Client: The target is the 23S rRNA (adenine-N6)-dimethyltransferase from Saccharopolyspora: MPTRRRSARDRARRELGQNFLVDRSAARGLVDLLDPTPAPVVELGAGRGALTRELVHSGRDITAVELDPRWADVLRGSFPQVRVVRCDMLDFRFPAAEHVVIGNLPFGITTAVTRRLLAERSWSQAVLLVQWDVARKRAGGGSQLNAQWAPWYEFRLHGRVPRALVPPGARGRRRRPGGAAPTAPAAAVPRRQRYQRFVEAVFTGRGRGLAEVVRAVTGCRVRGLPALPRDLPVEDWPRLYVETR

The starting nanobody, numbered sequentially along its chain, is: EVQLVESGGGLVEAGGSLRLSCVASGLTSDINAMAWFRQVPGQEREFVSHISFRRDRTYYADSVKGRFTISRDNAKNAMYLQMNELKPDDTAVYYCAAYRRGAGNAKNPSAVAFWGQGTQVTVSS

Predicted complex (target, then binder):
Amino acid sequence: MPTRRRSARDRARRELGQNFLVDRSAARGLVDLLDPTPAPVVELGAGRGALTRELVHSGRDITAVELDPRWADVLRGSFPQVRVVRCDMLDFRFPAAEHVVIGNLPFGITTAVTRRLLAERSWSQAVLLVQWDVARKRAGGGSQLNAQWAPWYEFRLHGRVPRALVPPGARGRRRRPGGAAPTAPAAAVPRRQRYQRFVEAVFTGRGRGLAEVVRAVTGCRVRGLPALPRDLPVEDWPRLYVETR
Amino acid sequence: EVQLVESGGGLVEAGGSLRLSCVASGLTSDINAMAWFRQVPGQEREFVSHISFRRDRTYYADSVKGRFTISRDNAKNAMYLQMNELKPDDTAVYYCAAYRRGAGNAKNPSAVAFWGQGTQVTVSS
Repeated sequence: MPTRRRSARDRARRELGQNFLVDRSAARGLVDLLDPTPAPVVELGAGRGALTRELVHSGRDITAVELDPRWADVLRGSFPQVRVVRCDMLDFRFPAAEHVVIGNLPFGITTAVTRRLLAERSWSQAVLLVQWDVARKRAGGGSQLNAQWAPWYEFRLHGRVPRALVPPGARGRRRRPGGAAPTAPAAAVPRRQRYQRFVEAVFTGRGRGLAEVVRAVTGCRVRGLPALPRDLPVEDWPRLYVETR
Repeated sequence: EVQLVESGGGLVEAGGSLRLSCVASGLTSDINAMAWFRQVPGQEREFVSHISFRRDRTYYADSVKGRFTISRDNAKNAMYLQMNELKPDDTAVYYCAAYRRGAGNAKNPSAVAFWGQGTQVTVSS
């Protein structure tokens, strides 16, 4: 029953508590980070409407996602122009058309929501209030997640509010790791998935350092690597992949 | 200080083309989008087109979509509006606009932080 996901009760409690703690100053600060575009806004975890209130003054089309039925009803009554969707944000179906995302993410599901957003293609900006250590990892660039998504997203720390950019586009072609016998060209596998599996293999591989793990994963010797995977600048991961595929 | 200087306006026959330019100076890091608006005397300024500095993503009013193309040259701090298939209804003063981060709905003139002086476009029938 709960083995695949956190219990709904635990997630709802964390989400409600986090949403209730957002004050007006923090909400205004998040909204001020939005780029002034004509794009509509999806608000994740609207709660009592602190962020929603600041967004309404923007004149943009707003969709507010809120799991708690009581708060969803309050939002509908307080903000008649806002489209309120009662939904778990992990299950919310993002628009296919271009939009921006803003939200105060619940403590217990921040990583899951972040991974979900990174997999979506239609948003052009995401402004998220998250725990400080998560924000620092996203901005600092030393993590597996940062390296896996670096070709497609920029993470920026704005004090304690990170945001991401729309990706630069398609990269590379599918290639075999070194040492394997060649096979006929396969149908197009998404380049992102192959790149991301490469990054994961290097971060989780065993060895005395980055150079050893890269050799073990790819069969290639690469000069000039730093000692550890977390020490390789995020902008260098795509080049490493291309050079060793 | 942010300054926006338009050029390229003029008189053109219907069906013709014009290219507007806007050269920006003094842009600060909190300026992250630019736009074209237009105004007919006695009317409010009307949104025409927008370009975000984020990957130069573009947006167009329905009345100009397919006929106008906005672009930017980052090296020159310049924004352009290529206007094709011009109609008499396109006659207006065209304004370059720039936005601060957090300005809200970019289609609303009240969201604009800085305006240029305007350049007249007149389309004769």

Consultant: All structures and binding outcomes here are computed, not measured.

Client: Rate K107Y as positive, negative, or null for predicted affinity.

Consultant: Strongly negative, most likely. The binder's K107, in CDR3, rests against target P38. With tyrosine, no reliable complex emerges, perhaps because a rigid ring fits there less well than a flexible chain.

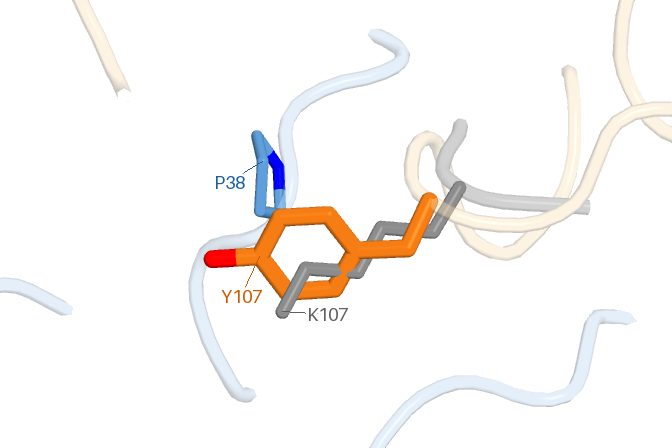
K107Y beside target P38, with the old side chain gray, the new one orange and target residues blue. The close-ups each come from a single predicted structure, whose polar contacts are dashed; a bond that most other predictions lack is treated as absent in the text.

Client: Is the S52N+R54I variant predicted to bind worse than the running best?

Consultant: Yes, worse. In CDR2, S52 only grazes target D35 and T37, while R54 forms a salt bridge with D35. The variant's placement is uncertain. Isoleucine cannot keep that charge pairing, a plausible cost, though neither change is tested alone.

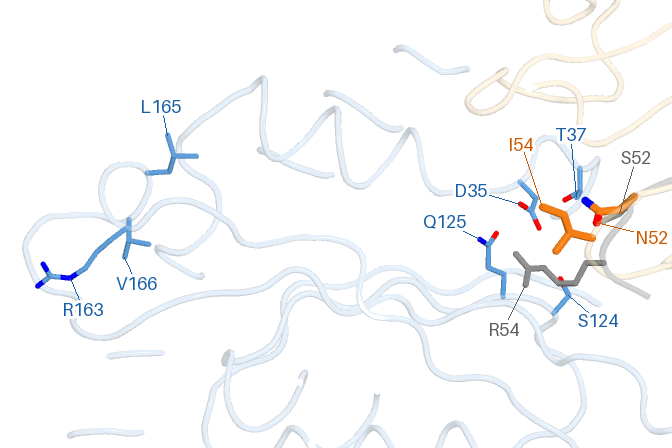
S52N+R54I near target D35, T37 and Q125.

Client: Does predicted binding survive Y59H intact?

Consultant: Yes, and it improves, so Y59H is kept. The smaller CDR2 ring gives up target A39 but still lies against T37 and P38 and hydrogen-bonds to E98. Elsewhere, binder R54 leaves target Q125, and binder A106 gains a backbone hydrogen bond with T37, which may explain the benefit.

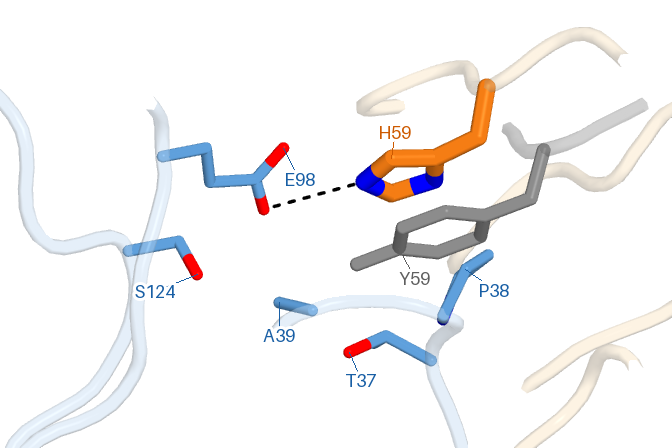
Y59H among target T37, P38, A39 and E98.

Client: With S52A+G102L, does the modelled binder become less sticky toward the target?

Consultant: Yes, far less sticky. S52 hardly reaches target D35, but G102 in CDR3 makes backbone hydrogen bonds with target D32 and L34. The variant has no dependable pose. Leucine may disturb that backbone pairing, although the lost serine hydroxyl could also matter.

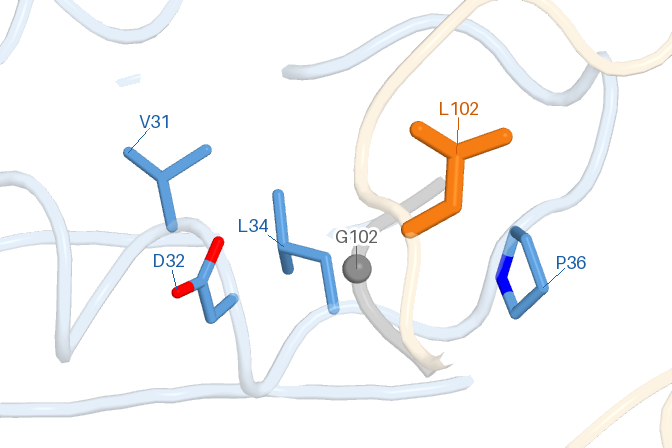
G102L near target V31, D32, L34 and P36.

Client: How does G102W+G104E rate for predicted affinity?

Consultant: Very negative, most likely. Both CDR3 glycines gain side chains: G102 bonds to the target's backbone, and G104 skims target P36, T37, S58 and R60. No convincing complex forms. This combination may distort the loop, but the blame cannot be divided.

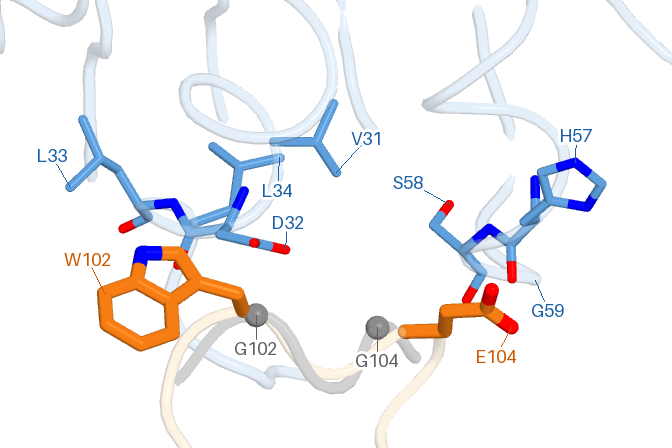
G102W+G104E laid onto the earlier design's pose, near target D32, L34 and S58.

Client: Is N32D+R55S+N105K expected to bind worse than the running best?

Consultant: Yes, much worse, with no settled pose. N32 in CDR1 hydrogen-bonds to target D35, R55 in CDR2 just brushes target P185, and N105 in CDR3 bonds to the backbone of target S58 and G59. Aspartate could repel D35, and lysine could repel target R60, but both are guesses.

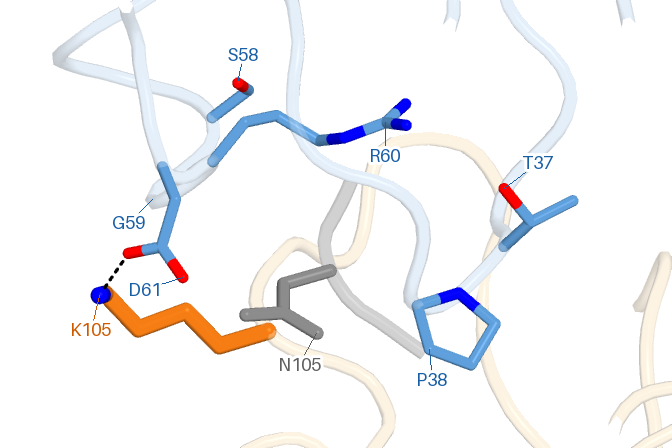
N105K near target S58, G59, R60 and D61.

Client: Does binding hold up under N32I+R55G+Y99V in the predictions?

Consultant: No, it weakens sharply, and the pose becomes uncertain. The changes remove the N32 amide that bonds to target D35, the peripheral R55 side chain, and the CDR3 ring of Y99 that lies on target P36. Aromatic rings pair well with proline, so Y99V is a suspect, though not isolated.

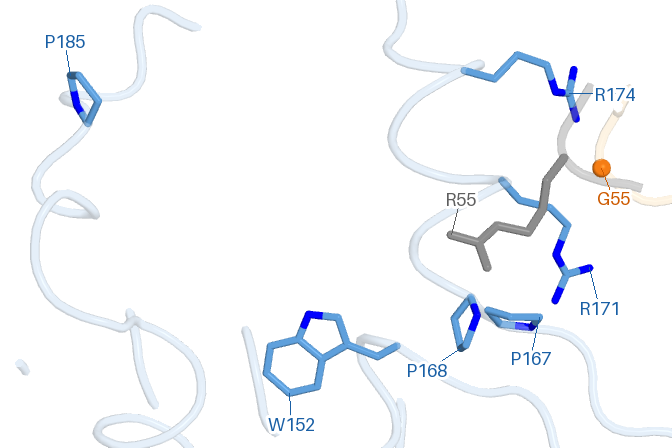
R55G near target P167, P168 and P185.

Client: Would D56G make the binder less sticky, as modelled?

Consultant: No, about equally sticky. Neither aspartate nor glycine at this CDR2 position keeps any lasting contact with the target. The running best still carries only Y59H.

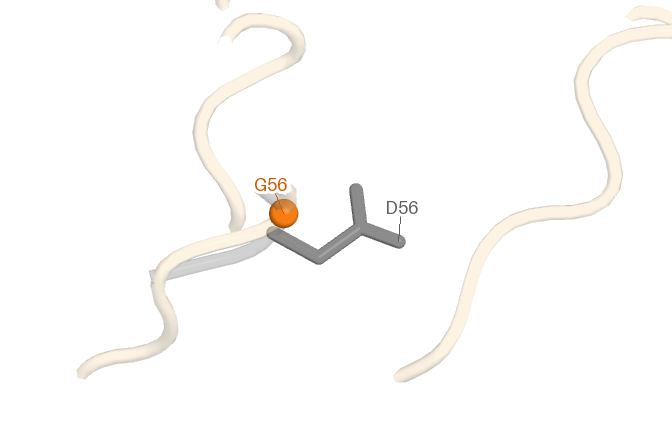
D56G, with no target residue close enough to draw.

Client: Is Y99I positive, negative, or null for predicted affinity?

Consultant: Strongly negative, most likely. Replacing the ring on target P36 is enough by itself to leave no trustworthy pose. Together with the valine variant, this suggests that a branched hydrophobic side chain cannot stand in for tyrosine's flat face.

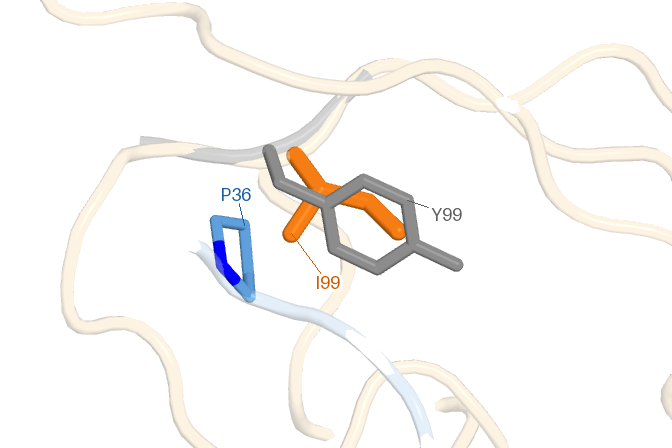
Y99I beside target P36.

Client: Does N32L+S52N bind worse than the running best, by prediction?

Consultant: No, it's better, and both changes carry forward. Position 32 trades its hydrogen bond to target D35 for leucine's contact with P36. Asparagine at 52 reaches further than serine, hydrogen-bonding to D35 and nestling against T37. The pair seems to share out the polar and hydrophobic jobs well, even though CDR3 loses contacts with target L33, L34 and P36. Since S52N is tolerated here, R54I looks the likelier culprit earlier.

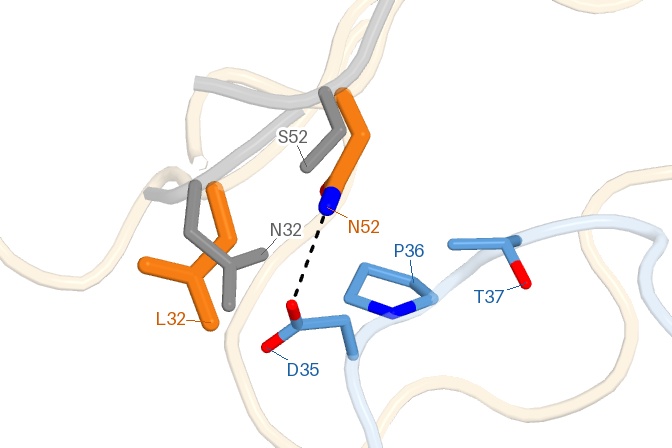
N32L+S52N around target D35, P36 and T37.

Client: Does computed binding come through A106G intact?

Consultant: No, it weakens. Glycine keeps this CDR3 position's backbone hydrogen bond with target T37 but loses alanine's snug contact with T37 and P38. Binder F47 and A103 pick up contacts with target P38 and P36, respectively, apparently too little to replace the methyl group.

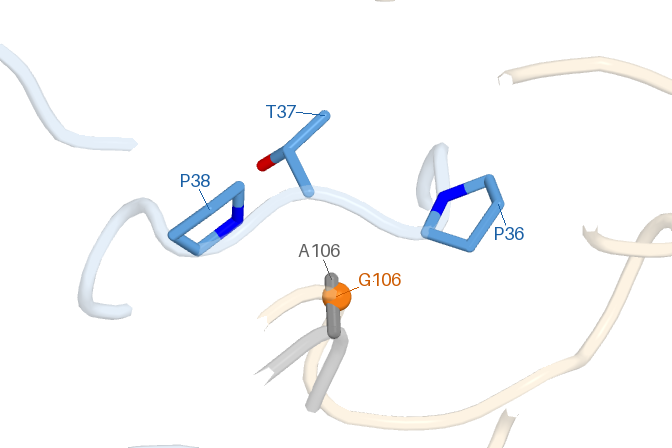
A106G beside target P36, T37 and P38.

Client: With G104L, is the binder predicted to become less sticky?

Consultant: Yes, far less. Where glycine lightly touches several target residues, leucine presses on S58, and binder A106 loses its backbone bond with target T37. Leucine may push this version of the loop out of position.

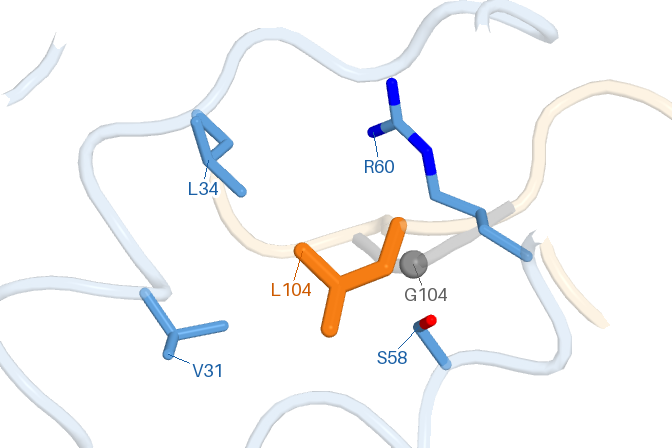
G104L near target V31, L34, S58 and R60.

Client: Rate R55D for its expected effect on affinity.

Consultant: Positive, most likely, so it is kept. In the running best, R55 hydrogen-bonds to the backbone of target P167 and lies along P167 to G169. Aspartate gives that up and sits near the like-charged target D35. Binder R57 also loses its salt bridge with target E98, and H59 its contact with target T37. Binder R54 does move away from the like-charged target R156, but the contacts do not really explain the gain.

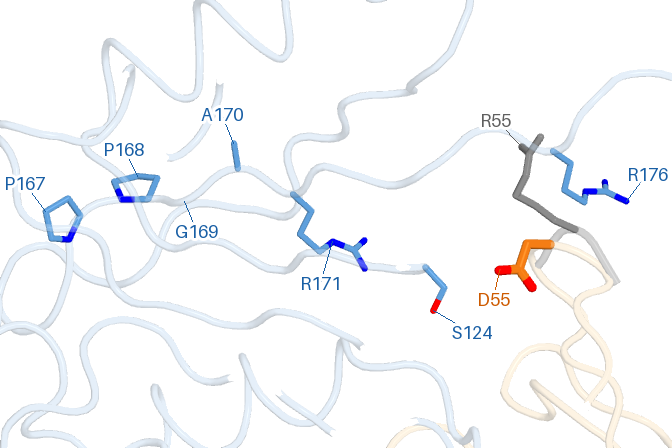
R55D near target P167, P168, G169 and R171.

Client: Is G102F+A103G+G104Y predicted to be worse than the running best?

Consultant: No, it's better, and the whole set is kept. These CDR3 residues previously only skim the target. Now F102 lies against target D32 and L34, G103 makes backbone hydrogen bonds to L34 and R60, and Y104 rests on S58. Binder N105 gains contact with target G59, while H59 loses some with target E98. Glycine at 103 may let the loop accommodate rings on either side, where other bulky replacements fare badly, but no change can take the credit alone.

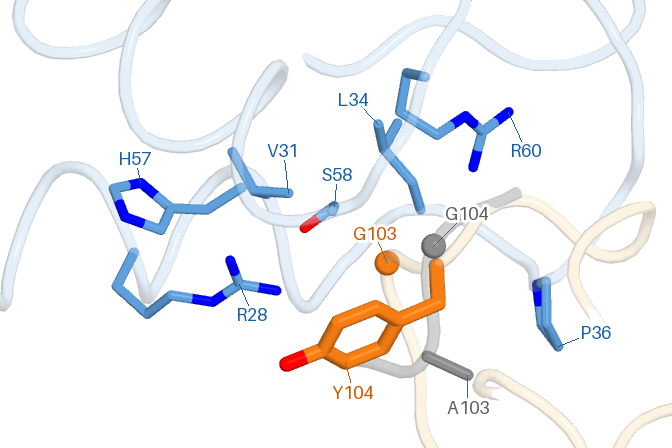
A103G+G104Y near target L34, S58 and R60.

Client: Which design is best overall?

Consultant: The one carrying N32L+S52N+R55D+Y59H+G102F+A103G+G104Y, predicted to bind far better than the start, with a confidently modelled interface: EVQLVESGGGLVEAGGSLRLSCVASGLTSDILAMAWFRQVPGQEREFVSHINFRDDRTHYADSVKGRFTISRDNAKNAMYLQMNELKPDDTAVYYCAAYRRFGYNAKNPSAVAFWGQGTQVTVSS

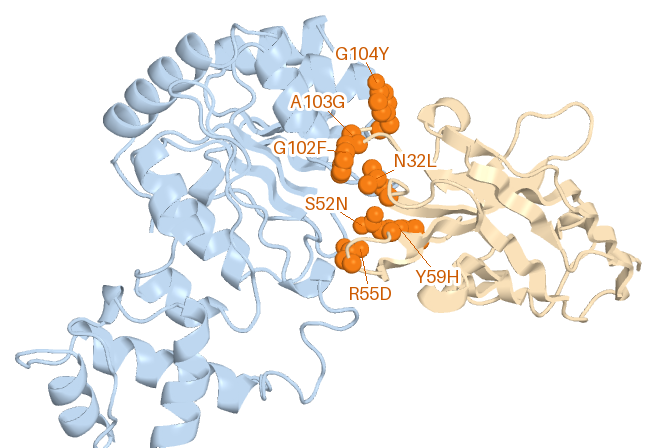
The whole final complex, with the target pale blue, the binder pale orange and side chains that differ from the start as orange spheres.

Client: What does this target want from a binder?

Consultant: The predictions favor a close grip on the target's loop from L34 to P38. Its D35 suits a positive charge at binder 54 and an amide at 52. Its P36 suits tyrosine at 99 and leucine at 32. Around its T37 and P38, the binder does well with histidines at 50 and 59, the latter bonding to target E98, plus alanine at 106 and lysine at 107.

In CDR3, they favor F102, G103 and Y104 as a set, with N105 bonding to the backbone of target S58 and G59. Away from this core, binder 55 does better as aspartate than arginine, and 56 tolerates glycine.

They argue against branched aliphatic residues at 99, tyrosine at 107, glycine at 106, leucine alone at 104 and, less certainly, removing the charge at 54.